# Side-chain replacements in a minibinder against PaaJ

The target is phenylacetate-CoA oxygenase subunit PaaJ.

Target sequence: MVTDVTQPPVVEAGAGTRTDAGTGAAARTGAETRLEAELRRLAGSVPDPELPVLTLEELGVLRGVQLLGPGRVEVELTPTYTGCPAIEAMTSDIEQVLHDHGIPDVSVVKVLSPAWSTDDISAEGRRKLAEFGIAPPRPHAADGPVLLTLSVRCPQCGSTDTELLSRFSSTACKALRRCVACREPFDHFKEL

Starting binder: DDEEEEYFRRRLRRLIRYRRDFLYERDYYRRRGIDFREHIRRFRRDFRIRVRVFLEDYLEYLRQ

The two are predicted to dock like this:
Amino acid sequence: MVTDVTQPPVVEAGAGTRTDAGTGAAARTGAETRLEAELRRLAGSVPDPELPVLTLEELGVLRGVQLLGPGRVEVELTPTYTGCPAIEAMTSDIEQVLHDHGIPDVSVVKVLSPAWSTDDISAEGRRKLAEFGIAPPRPHAADGPVLLTLSVRCPQCGSTDTELLSRFSSTACKALRRCVACREPFDHFKEL
Amino acid sequence: DDEEEEYFRRRLRRLIRYRRDFLYERDYYRRRGIDFREHIRRFRRDFRIRVRVFLEDYLEYLRQ
């Protein structure tokens, strides 16, 4: 990846040298803004190691990507649950993709507040879950009610007549359910 | 009857794919040196449930 500065955006960062231009700590240049956006896109394109059909952007765990200086970037991740081993894998993959893009100093930090919610999963992420045979989480209403009273639909046949087999499937974030109509067991991504 | 056989073949294919996808994930963590033992234990328990449910349903079908 090329980091050539053929048109230095000198003016924005410290360019005014006027200390009142320091009224924004020297606003970031257009080039820095574009780079930050591209780095976000790259970090967000990393697949979730536990559910590779979703990217980190679709899963909604990527909380921020900020340039801290030349060749230095900080990436903020939120875990989907405490103790998730996927965080280590995500960290490693983000570091690799950004290193490959020419960023030598990548810091990935864990952010616990606000806590991740299944509402953070994008619409595309929800669509992909269903296509993959995982019942997506039901949305929370704006006031945070009682979505747990809604049926979990079978992703195979659409029946609302489904029952819980186990509170945990292969991960803590999913339950194992069974459709009573078609008898298929399936994962349900549990609301959080 | 042909529909019921295809139904069980489809369920079996899903079960096989489910295990395959887990093995891919396990290998991914192994290659990176990340401890994955708790996830393996959860998968083993979960997979046994899925296998048991499949076998119980299939044996019931064969008794008909």

All structures and binding outcomes here are predictions drawn from a modeled interface, not measurements.

## D46Q

Q: Does D46Q make the starting design a better or a worse binder?

A: A worse one, by prediction. In helix 2, Gln46 rests against target Ser169 just as Asp46 does, so the longer, neutral side chain finds no new partner. Binder Tyr18 loses its hydrogen bond to target Ser170, which may contribute. The start remains the working design.

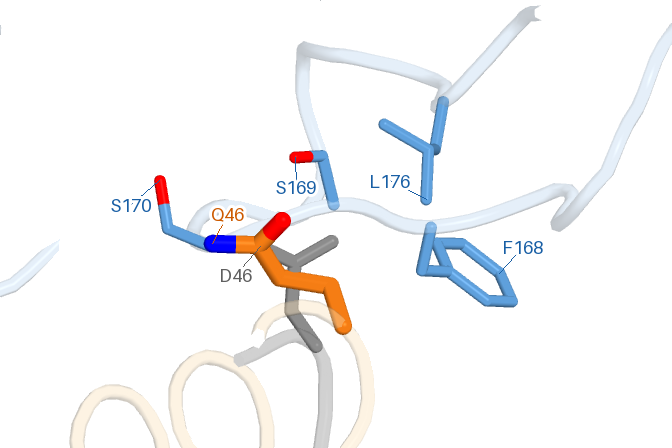
D46Q, with the old side chain in gray, the new one in orange, and target Phe168, Ser169, Ser170 and Leu176 in blue. Each close-up shows one of several predicted models, with close polar atoms joined by dashes; the text follows the consensus of the predictions, so the two can differ.

## Y7F/F36M

Q: If you try Y7F/F36M, what outcome for binding do you anticipate?

A: A predicted decline. Lacking the hydroxyl, Phe7 in helix 1 touches target Cys182 but cannot keep Tyr7's hydrogen bond to its backbone. Loop position 36 has no lasting target contact either way. Binder Arg11 gains a hydrogen bond to the target's Arg183 backbone and a salt bridge to its Glu184, apparently too little to compensate. Both replacements are dropped, their separate effects unknown.

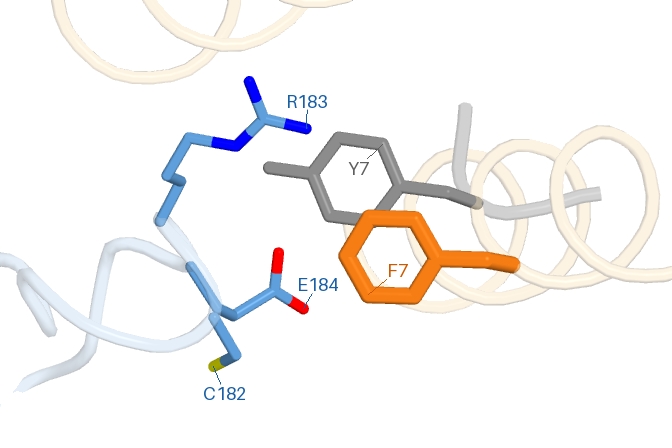
Y7F beside target Cys182, Arg183 and Glu184.

## E25S/Y28F

Q: What happens to binding when the binder carries E25S/Y28F?

A: It is predicted to deteriorate. In helix 1, Phe28 keeps Tyr28's contact with target Pro49 and adds Ala89, but gives up the hydrogen bond to target Asp93, a plausible cost. Ser25, like Glu25, only grazes the target loop around Pro49 and Glu50. Although binder Arg17 now reaches target Phe132, the pair is set aside.

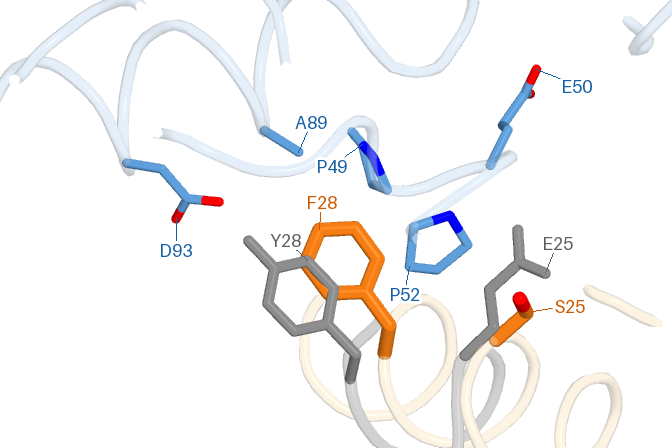
E25S/Y28F with target Pro49, Glu50, Pro52, Ala89 and Asp93.

## I34V/D57Y

Q: Would I34V/D57Y be preferred over the working design for engaging the target?

A: No, the working design is expected to bind better, and it stays. In the binder's loop, Ile34 lies against target Glu88 and Ala89, whereas the shorter Val34 merely brushes Pro85. In helix 2, Tyr57 trades Asp57's salt bridge with target Arg178 for contact with Arg183. The lost packing or the lost charge pair could matter. Elsewhere, binder Arg11 gains polar contacts while Tyr18 loses its bond to target Ser170.

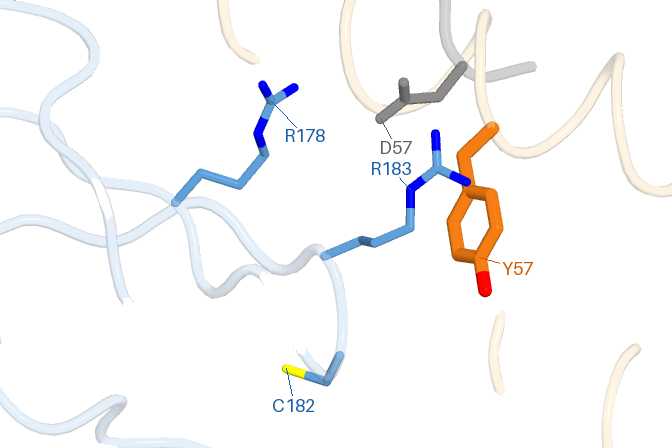
D57Y near target Arg178, Cys182 and Arg183.

## D21W/D46H

Q: What is the net effect on binding when the working design takes D21W/D46H?

A: A computed net loss. Asp21 in helix 1 hardly reaches target Phe132, while Trp21 covers it along with Pro52 and Val53. His46 keeps target Ser169, adds Leu176 and hydrogen-bonds to the Phe168 backbone. These gains do not explain the result, though binder Tyr18 again lets go of target Ser170. Neither replacement is kept.

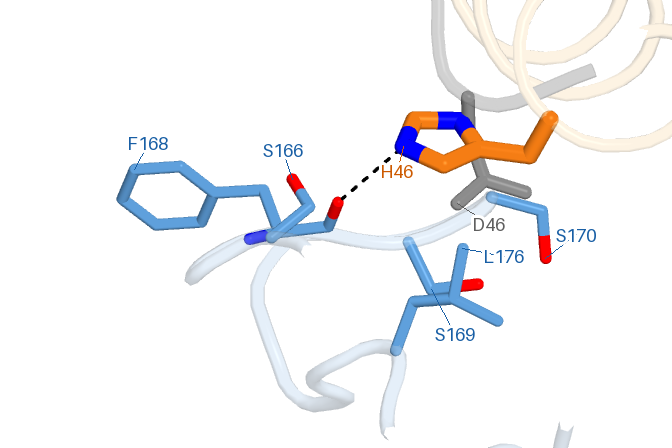
D46H among target Ser166, Phe168, Ser169, Ser170 and Leu176.

## R42Y

Q: What is the expected affinity change for R42Y?

A: A predicted increase. Arg42 in helix 2 contacts only target Ser170, but Tyr42 also lies against Phe168 and Ala172. A flat aromatic ring probably fits this target loop better than a flexible, charged chain. The gain comes even though binder Arg11 now sits near the like charge of target Arg183. R42Y enters the working design.

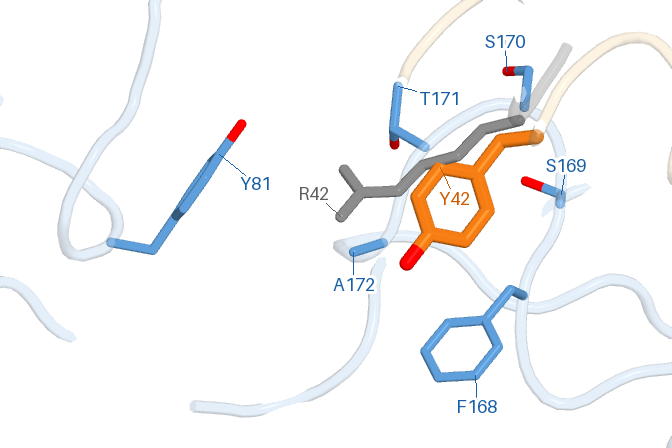
R42Y with target Tyr81 and the loop from Phe168 to Ala172.

## Y7E/R32D

Q: Does Y7E/R32D turn the working design into a better or a worse binder?

A: A worse binder, as modeled. Arg32 in helix 1 forms a salt bridge with target Asp93, and Asp32 instead puts two negative charges together. Glu7 also abandons Tyr7's contacts with target Cys182 and Arg183. Repulsion is a likely contributor, even with binder Arg31 taking over the salt bridge, but the pair does not isolate it. Both replacements are discarded.

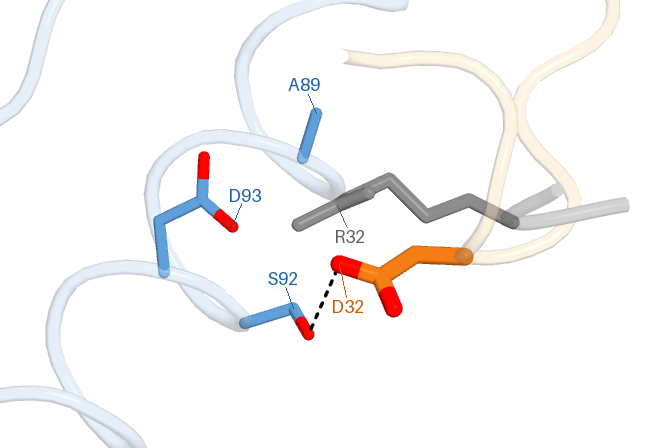
R32D beside target Ala89, Ser92 and Asp93.

## E25R/H39N

Q: What outcome for binding would you anticipate from E25R/H39N?

A: A predicted improvement. Glu25 scarcely meets target Glu50, whereas Arg25 settles against it, and a positive side chain plausibly suits that acidic neighbor. In helix 2, Asn39 retains His39's hydrogen bond to target Glu50 but loses contact with Pro85. Binder Tyr29 now touches and hydrogen-bonds to the same glutamate. The replacements share the credit and join the working design.

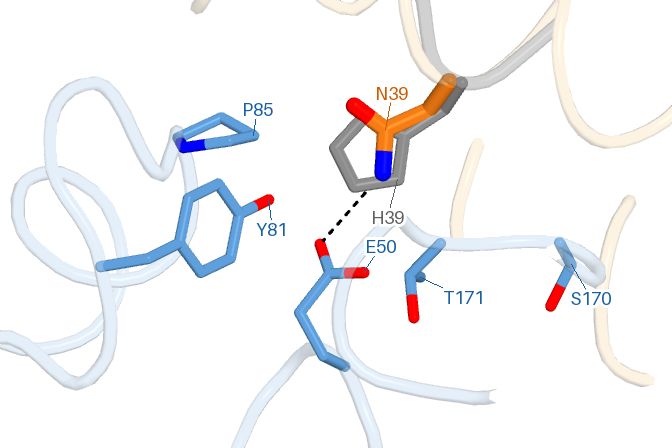
H39N with target Glu50, Tyr81, Pro85, Ser170 and Thr171.

## R11W

Q: What happens to binding when the working design carries R11W?

A: The prediction is that it deteriorates. Arg11 in helix 1 lies along target Glu184, while the bulky, neutral Trp11 meets Arg178 and Pro185 instead. Binder Tyr7 switches hydrogen-bond partners, and binder Arg14 loses its bond to target Gln156, suggesting that the ring disturbs its neighbors here. Arg11 stays.

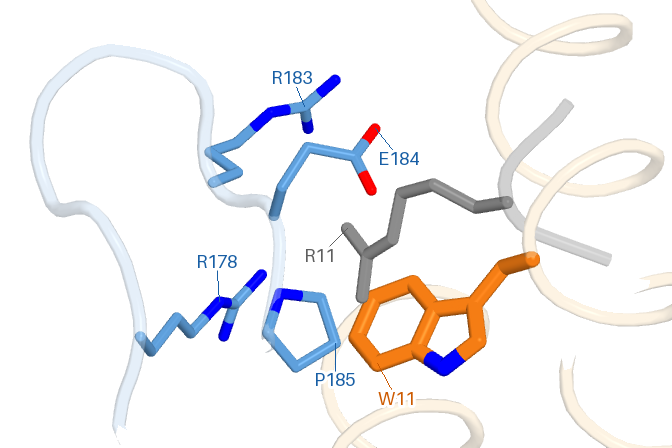
R11W near target Arg178, Arg183, Glu184 and Pro185.

## I34L/R50K

Q: Would I34L/R50K be preferred over the working design?

A: No, the working design has the better predicted binding and is retained. Leu34 keeps target Glu88 and Ala89 but loses Ile34's contact with Pro85. Lys50 in helix 2 preserves Arg50's contact with target Leu176 and salt bridge to Asp187. Binder Arg10 gains a salt bridge to target Glu184, but binder Arg14 and Tyr18 lose their hydrogen bonds to target Gln156 and Ser170, so the cost may be partly indirect.

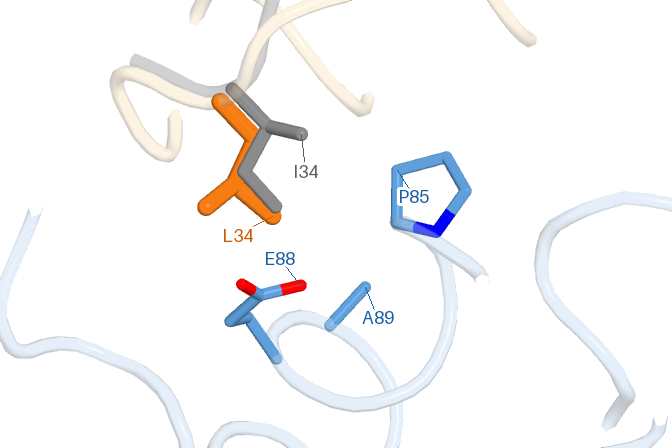
I34L beside target Pro85, Glu88 and Ala89.

## R50K

Q: What is the net effect on binding of R50K alone?

A: A modeled net loss. Lysine, like arginine, leans on target Leu176 and pairs with Asp187, so its own contacts offer no explanation. Farther away, binder Tyr7, Arg11 and Arg14 lose contacts with target Cys182, Glu184 and Gln156, respectively, while other contacts appear. The working design keeps Arg50.

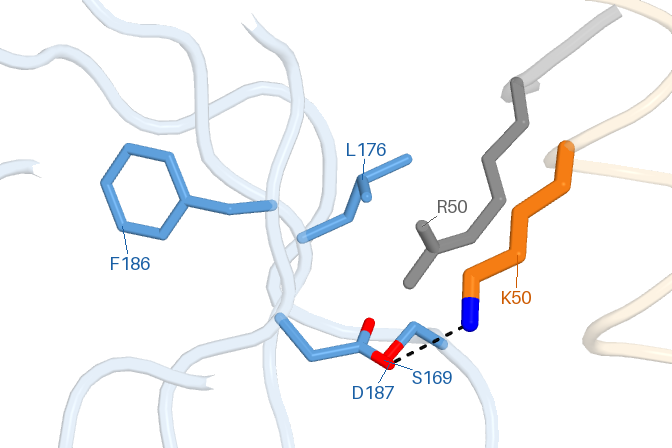
R50K with target Ser169, Leu176, Phe186 and Asp187.

## Y7K/V53I

Q: What affinity change is expected for Y7K/V53I?

A: A computed increase. In helix 2, Ile53 keeps Val53's contact with target Arg178, and its extra carbon extends the packing to Pro185. Lys7 gives up Tyr7's hydrogen bond to the target's Cys182 backbone and finds no stable partner, so that bond seems dispensable here. Added nonpolar contact is a plausible reason, though neither replacement is tested alone. Both are carried forward.

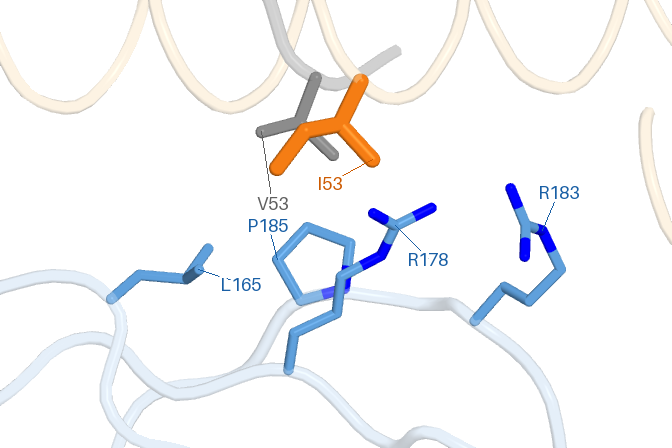
V53I among target Leu165, Arg178, Arg183 and Pro185.

## D46A/R50K

Q: Does D46A/R50K make for a better or a worse binder?

A: A better one, by prediction. Ala46 still touches target Ser169 but removes the negative charge that Asp46 holds near target Asp187. Lys50 keeps the salt bridge to that aspartate and the contact with target Leu176, adding Pro185. Binder Tyr18 moves its hydrogen bonding from target Ser170 to Ser169 and Asp187.

The earlier designs with Gln46 or His46 also remove the charge yet fare worse, so alanine's small size may matter, perhaps by leaving room for Tyr18. Since R50K alone loses on an earlier working design and D46A is never tried alone, the gain belongs to the pair. Both are kept.

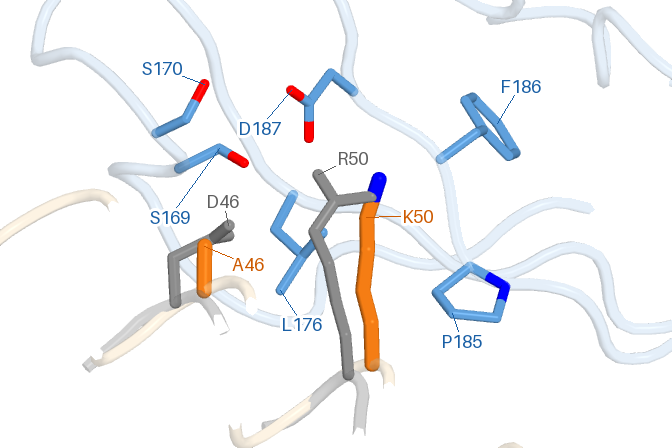
D46A/R50K with target Ser169, Ser170, Leu176, Pro185 and Asp187.

## D57E

Q: If you try D57E, what do you anticipate for binding?

A: Essentially no predicted change. Both acids form salt bridges with target Arg178 and Arg183, and the longer Glu57 also rests against the latter. Charge appears to matter more than length here. The working design retains Asp57.

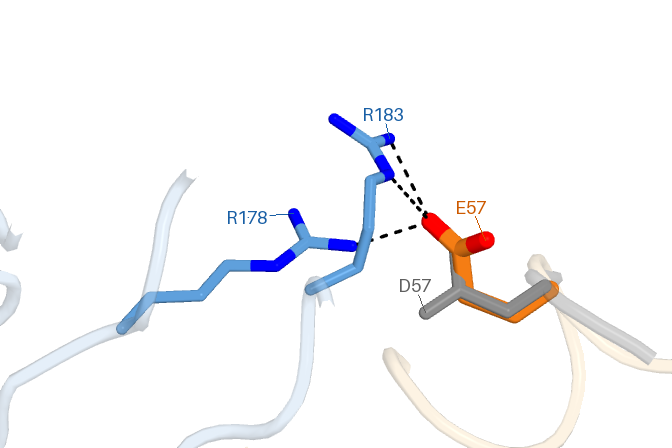
D57E beside target Arg178 and Arg183.

## R11W/D57E

Q: What happens to binding when the binder carries R11W/D57E?

A: It is expected to stay level. Trp11 keeps Arg11's contact with target Glu184 and adds Arg183 and Pro185, while Glu57 preserves Asp57's salt bridges. This time binder Arg14 holds its bond to target Gln156, which may be why tryptophan is tolerated. The working design is unchanged.

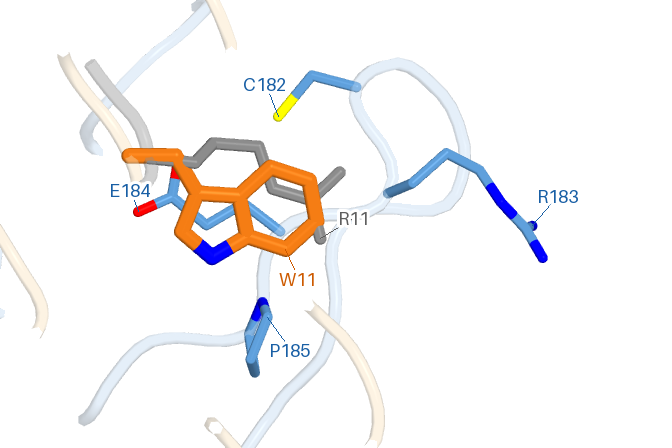
R11W with target Cys182, Arg183, Glu184 and Pro185.

## Y7K/E25R/H39N/R42Y/D46A/R50K/V53I

The best design combines these replacements. It is predicted to bind far better than the start, and its interface is modeled with confidence.

Final binder: DDEEEEKFRRRLRRLIRYRRDFLYRRDYYRRRGIDFRENIRYFRRAFRIKVRIFLEDYLEYLRQ

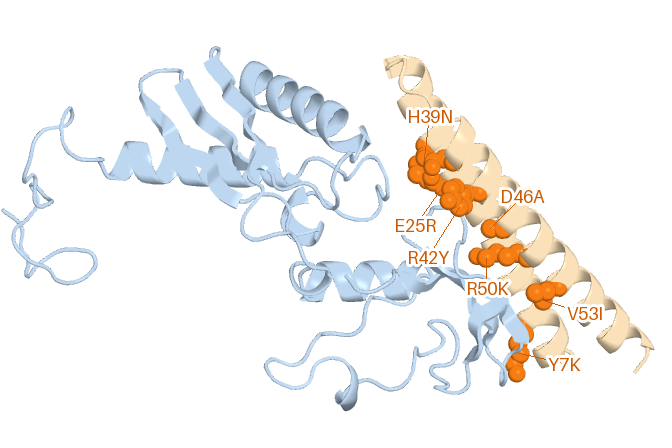
The final complex, with the target in pale blue, the binder in pale orange and side chains that differ from the start as orange spheres.

## What PaaJ wants from a binder

On binder helix 2, the predictions favor tyrosine at 42, spread over the target loop from Phe168 to Ala172. This is the only gain traced to a single replacement. They also favor a small, neutral Ala46 together with Lys50, which pairs with target Asp187. Nonpolar Ile49 and Ile53 cover target Leu176, Arg178 and Pro185, and either acid at 57 suits target Arg178 and Arg183.

On helix 1, the favored design meets target acids with arginines and tyrosine hydroxyls. Binder Arg11 and Arg14 face target Glu184, with Arg14 also bonding to target Gln156. Binder Tyr18 bonds to target Ser169 and Asp187, binder Arg25 and Tyr29 engage target Glu50, and binder Tyr28 and Arg32 hold target Asp93. Tyrosine rings also cover target Pro49 and Pro52, while Ile34 in the binder's loop rests on target Ala89.

The predictions disfavor designs with an acid at binder position 32, no hydroxyl at 28, no negative charge at 57, valine or leucine at 34, or glutamine or histidine at 46, though most of this evidence comes from paired replacements. Designs that add tryptophan at 11 or 21 make more contacts there without any predicted gain in binding.